# Swapping residues on a nanobody against single-stranded DNA-binding protein

Our target is single-stranded DNA-binding protein from the Cyanobacteriota/Melainabacteria group.

Target sequence: MANLNKIILVGNLTADPEMRFTVDGSAVTKYRLAVQRPPKSDGGESGVDFIPIVTFGRLAEISGEYLKKGKTVLVEGRIQVRSYTTTEGQSKWATEVIANVMRMLDKKGMEETPSGSEKATEAAGAGSAVDLDSEDALYDDIPF

Starting nanobody, numbered sequentially along the chain: EVQLVESGGGLVQAGGSLRLSCVASGIDLSKSFNAWYRQPPGNERDWVATIHRDKEWYADSVKGRFTVSRDNAKNTLYLQMNSLEPEDTATYYCWDDKAKIWGQGTLVTVSS

The structures here are computed rather than measured, so take every effect on binding as a prediction.

## Trial 1: R53Y/W57Y

Here's my read on R53Y/W57Y, both in the binder's CDR2: a predicted gain in affinity. Position 53 gives up a salt bridge to target E65 and a hydrogen bond to target Y66. But Y57 keeps tryptophan's contact with target M19, adds target F21 and hydrogen-bonds to E65, which may repay the loss. This becomes our reference, the best design so far, on which we build.

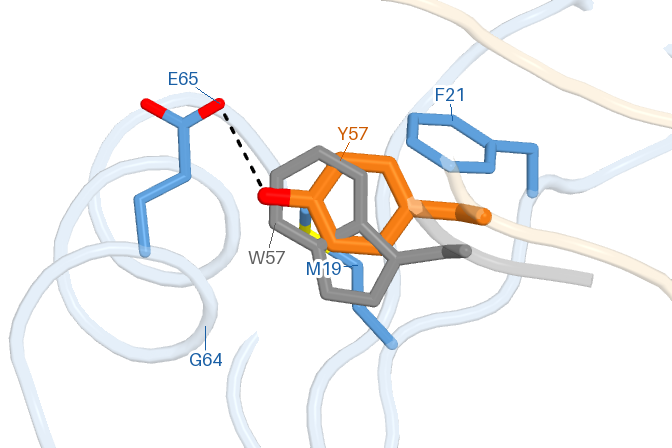
W57Y, with the old side chain gray, the new one orange, and target M19, F21, G64 and E65 blue. Only one of the repeated predictions is pictured each time, with dashes for its possible hydrogen bonds; the description keeps to bonds found in a majority of the models.

## Trial 2: F33Y/K55R/D97R

According to the prediction, F33Y/K55R/D97R makes the binder much worse at holding the target. In the reference, CDR1's F33 rests against target F21, E61 and E65, and CDR2's K55 against E65. CDR3's D97 sits near target E61, so reversing its charge looks sensible, but the variant has no reliable pose to explain the result.

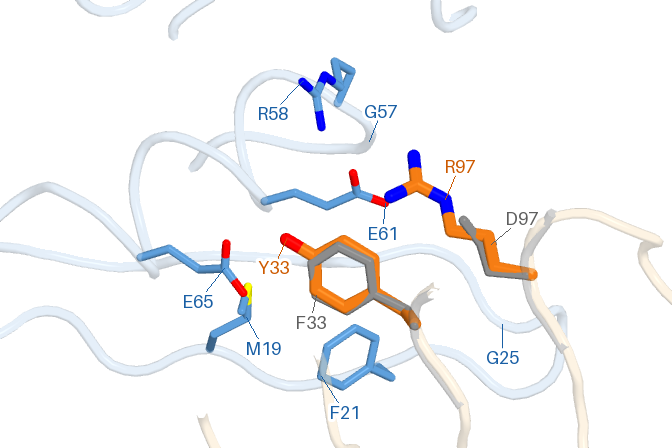
F33Y and D97R, laid onto the reference pose near target F21, E61 and E65.

## Trial 3: H52M/K55R

As a variant of the reference, H52M/K55R is predicted to be a far weaker binder. Methionine cannot make the hydrogen bond that H52, in CDR2, offers target E65. That could matter, but with two swaps and an uncertain placement, we can't assign blame.

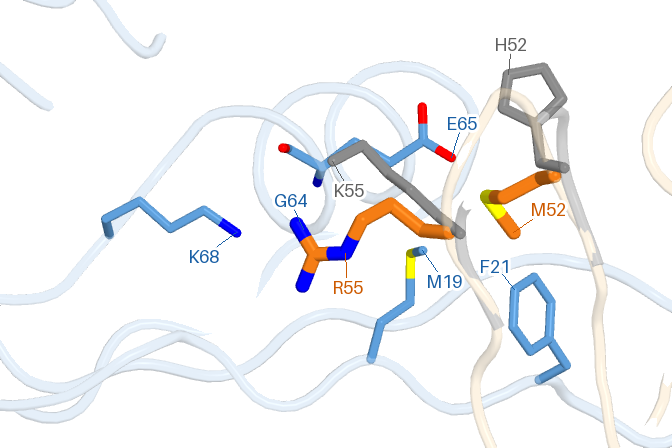
H52M/K55R, overlaid on the reference pose near target M19, E65 and K68.

## Trial 4: F33Y/H52Q/Y58F

The computed verdict on F33Y/H52Q/Y58F is sharply reduced binding. Binder F33 and H52 both touch target E65 in the reference, while Y58 in CDR2 only grazes target R20. Disturbing the first two seems likelier to hurt, though the variant finds no convincing pose.

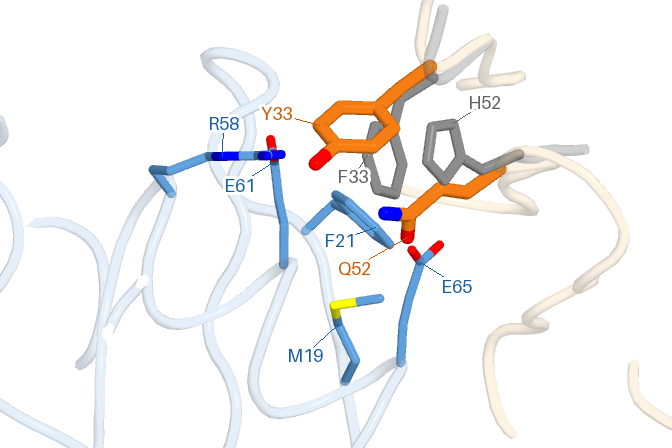
F33Y and H52Q, overlaid on the reference pose near target F21, E61 and E65.

## Trial 5: F33Y/H52M/D54H

Note that F33Y/H52M/D54H is expected to strengthen the complex. Y33 loses contact with target F21 but hydrogen-bonds to target E65. M52 gives up histidine's bond and lies against target M19, E61 and E65. In CDR2, where D54 had no steady partner, H54 hydrogen-bonds to E65 and touches target Y66. The backbone of binder Y53 also bonds to E65.

We've seen F33Y and H52M in losing combinations, so context matters. Perhaps tyrosine takes over histidine's bonding job, while removing D54's negative charge eases the approach to this acidic helix. All three carry forward.

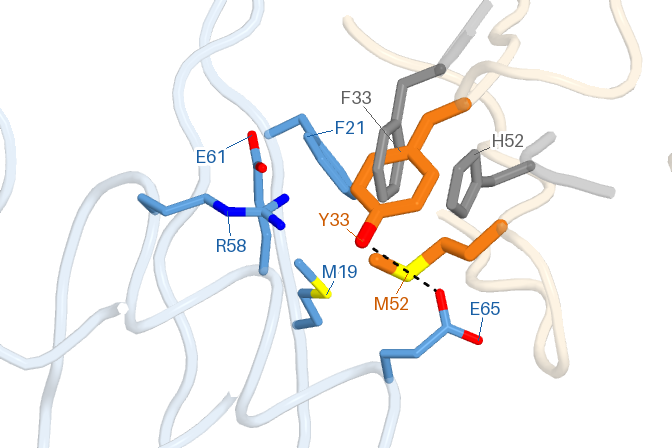
F33Y and H52M beside target M19, F21, E61 and E65.

## Trial 6: Y33F/M52K/H54S

Y33F/M52K/H54S versus the reference: much weaker, as modelled. The binder shifts, and although K52 forms a salt bridge with target E61, positions 33 and 54 lose all steady contact. Binder K55 gains a bridge to target E65, but two new charge pairs apparently cannot replace the lost hydrogen bonds and packing.

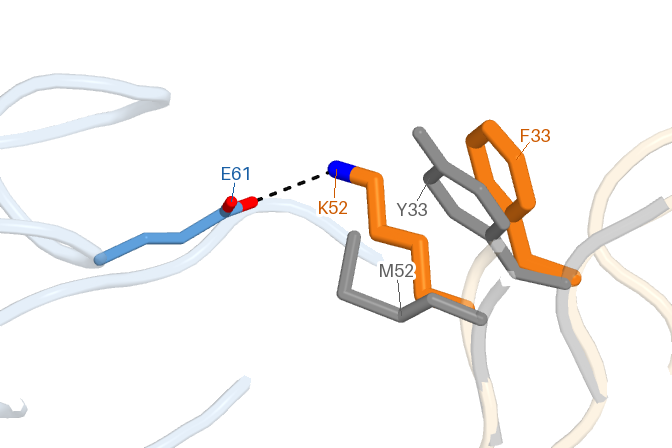
M52K and Y33F near target E61, with the old binder laid onto the new pose.

## Trial 7: Y33E/Y53W/H54Y

My read on Y33E/Y53W/H54Y is a large predicted loss in affinity. All three replaced residues hydrogen-bond to target E65, and no dependable pose emerges without them. Putting glutamate beside target E61 and E65 plausibly causes repulsion, though the larger rings may contribute.

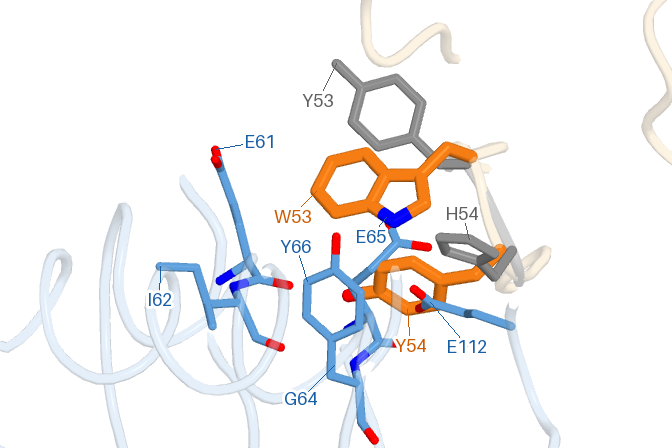
H54Y and Y53W, overlaid on the reference pose near target E65 and Y66.

## Trial 8: M52F/Y53R/K55R

The prediction says M52F/Y53R/K55R leaves the binder far worse at holding the target. In the reference, all three positions touch target E65, and flexible M52 also fits against target M19 and E61. A rigid ring may suit that space poorly, but without a trustworthy pose, that's a guess.

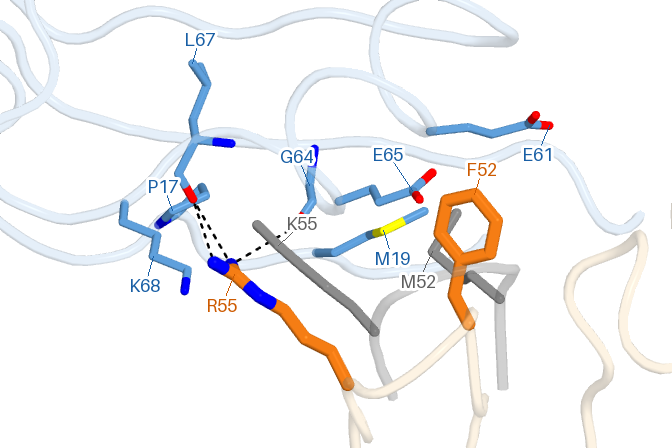
K55R and M52F with target M19, E61, G64, E65 and L67.

## Trial 9: K55R/Y57K

As a variant of the reference, K55R/Y57K is a stronger binder in the prediction. R55 keeps lysine's hydrogen bonds to the target backbone at G64 and L67 and adds one at E65, despite the positive target K68 nearby. K57 still touches target M19, trading a backbone bond at G64 for one at target P17. Arginine's several donors may suit this exposed backbone, though neither swap is tested alone. Both join the reference.

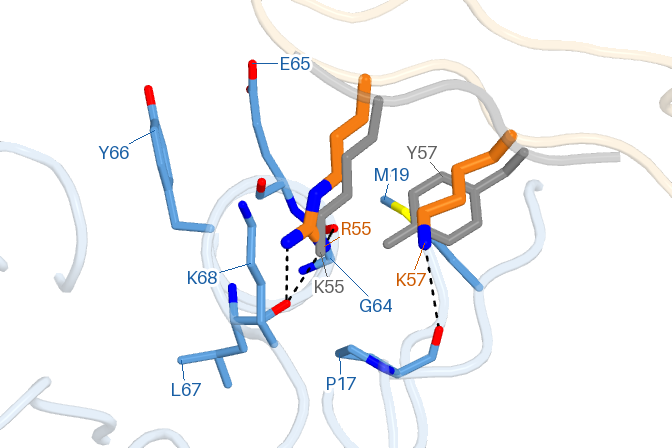
K55R/Y57K beside target P17, M19, G64, E65 and L67.

## Trial 10: Y33F/R55P/K57Y

The verdict on Y33F/R55P/K57Y is greatly reduced predicted binding. Phenylalanine lacks the hydroxyl for bonding to target E65, and proline cannot reproduce arginine's bonds to the target backbone. Either might be responsible, but the variant's placement is too uncertain to tell.

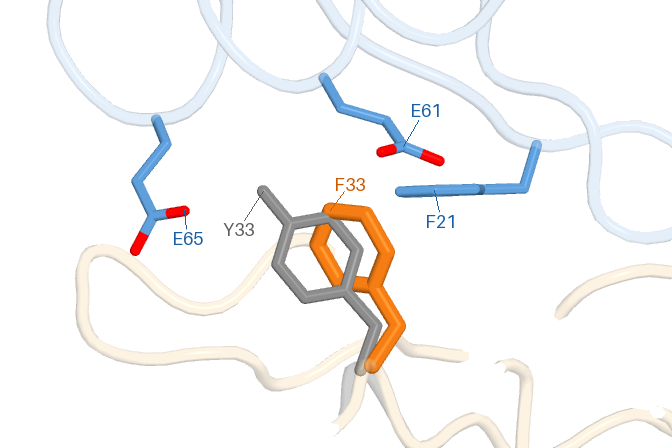
Y33F, overlaid on the reference pose near target F21, E61 and E65.

## Trial 11: E56I/K57Y/D97R

Notice that E56I/K57Y/D97R is expected to make the complex stronger. R97 turns a like-charge encounter with target E61 into a salt bridge, although it sits near target R58. Y57 keeps target M19 and trades the backbone bond at target P17 back for G64. Position 56, in CDR2, has no steady contact before or after. Shedding two acids near an acidic helix may help, but the credit is shared. This is our new reference.

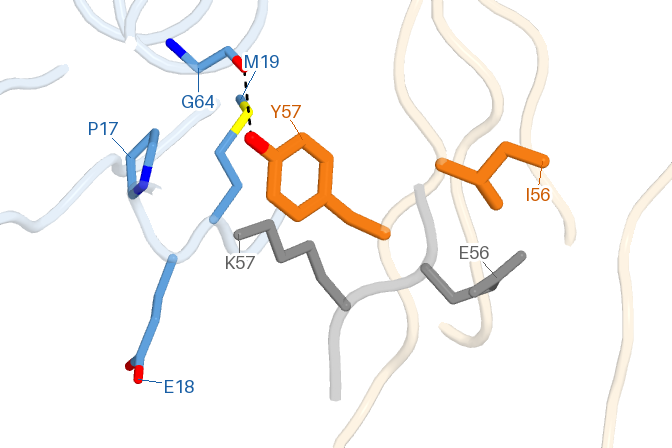
K57Y and E56I with target P17, M19 and G64.

## Trial 12: Y33R/Y53H/Y57T

Y33R/Y53H/Y57T versus the reference: predicted to be far weaker. The pose moves, and R33 bridges to target E61 in place of tyrosine's bond to target E65. H53 keeps its backbone bond to E65 but loses the packing, while little T57 merely brushes target M19 and F21. Again, a salt bridge seems poor compensation for lost fit.

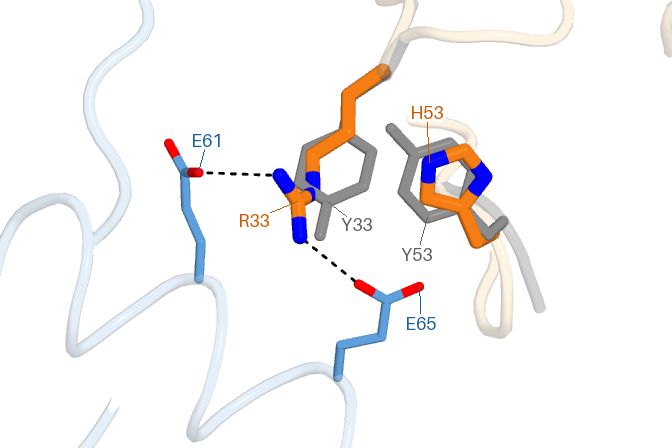
Y33R and Y53H near target E61 and E65, with the old binder laid onto the new pose.

## Trial 13: R55N/Y57H

Here's my read on R55N/Y57H: a steep drop in predicted affinity. H57 preserves tyrosine's contacts, while the shorter N55 bonds to target G64 but no longer to L67. Binder D60 also loses its salt bridge with target R20. These modest changes don't fully explain so large a drop.

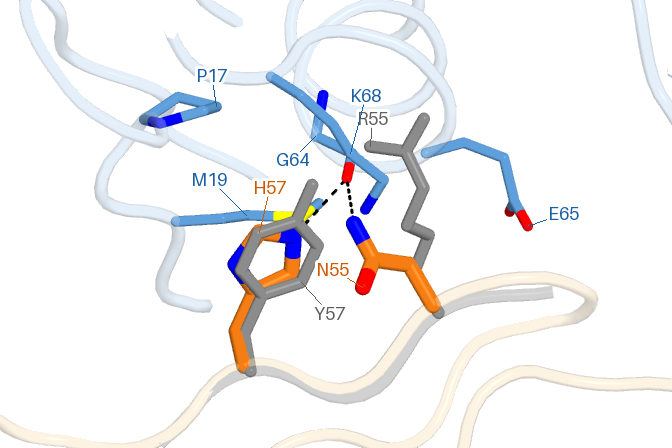
R55N/Y57H near target M19, G64 and E65, with the old binder laid onto the new pose.

## Trial 14: Y53A/Y57D/R97Q

According to the prediction, Y53A/Y57D/R97Q greatly loosens the binder's hold. It removes rings that lie against target E65 and M19, along with the charge that pairs with target E61. Those losses probably add up, though we have no credible pose to inspect.

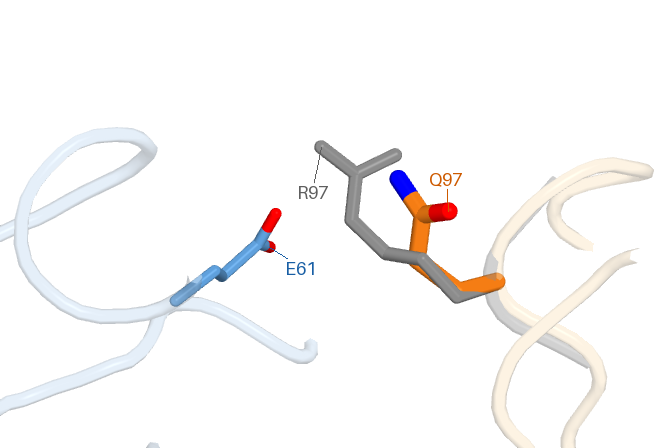
R97Q, overlaid on the reference pose near target E61.

## Trial 15: Y33H/R55I/R97H

As a variant of the reference, Y33H/R55I/R97H is expected to bind far more weakly. Isoleucine's side chain cannot hydrogen-bond to target G64 or L67, and histidines may substitute poorly for the partners of target E65 and E61. With no settled pose, that remains inference.

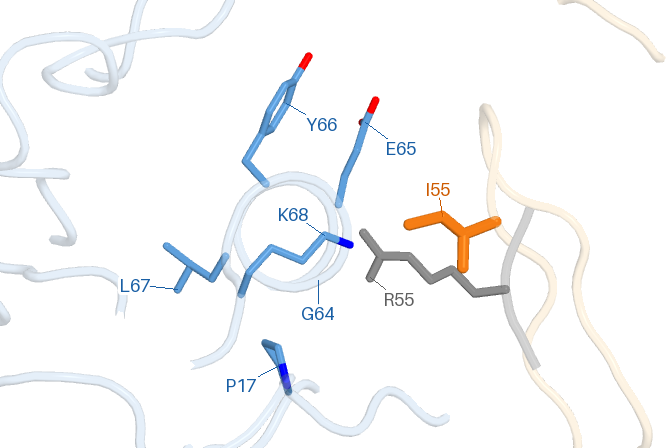
R55I with target G64, E65, L67 and K68.

## What this target wants

The best design comes from trial 11. It carries F33Y/H52M/R53Y/D54H/K55R/E56I/W57Y/D97R, has a confidently modelled interface, and is predicted to bind far better than the start.

Final sequence: EVQLVESGGGLVQAGGSLRLSCVASGIDLSKSYNAWYRQPPGNERDWVATIMYHRIYYADSVKGRFTVSRDNAKNTLYLQMNSLEPEDTATYYCWDRKAKIWGQGTLVTVSS

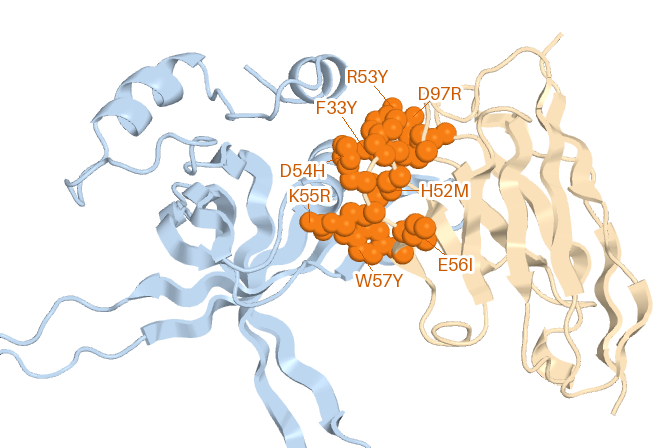
The final complex, with the target pale blue, the binder pale orange and changed side chains as orange spheres.

The predictions favor surrounding target E65 with hydrogen bonds and packing: tyrosine at binder position 33, flexible methionine at 52, and Y53 and H54 bonding through their backbones. They favor a long donor at 55 for the backbone of target G64 and L67, a side chain at 57 that both covers target M19 and donates a hydrogen bond, and arginine at 97 opposite target E61. Binder Y37, W47, T50 and D60, never varied, hold the target stretch from R20 to V23.

The predictions disfavor combinations that replace Y33, shorten 55, put small residues at 57, or sacrifice E65's hydrogen bonds for a salt bridge. Every swap here comes with companions, so judge each alongside its neighbors.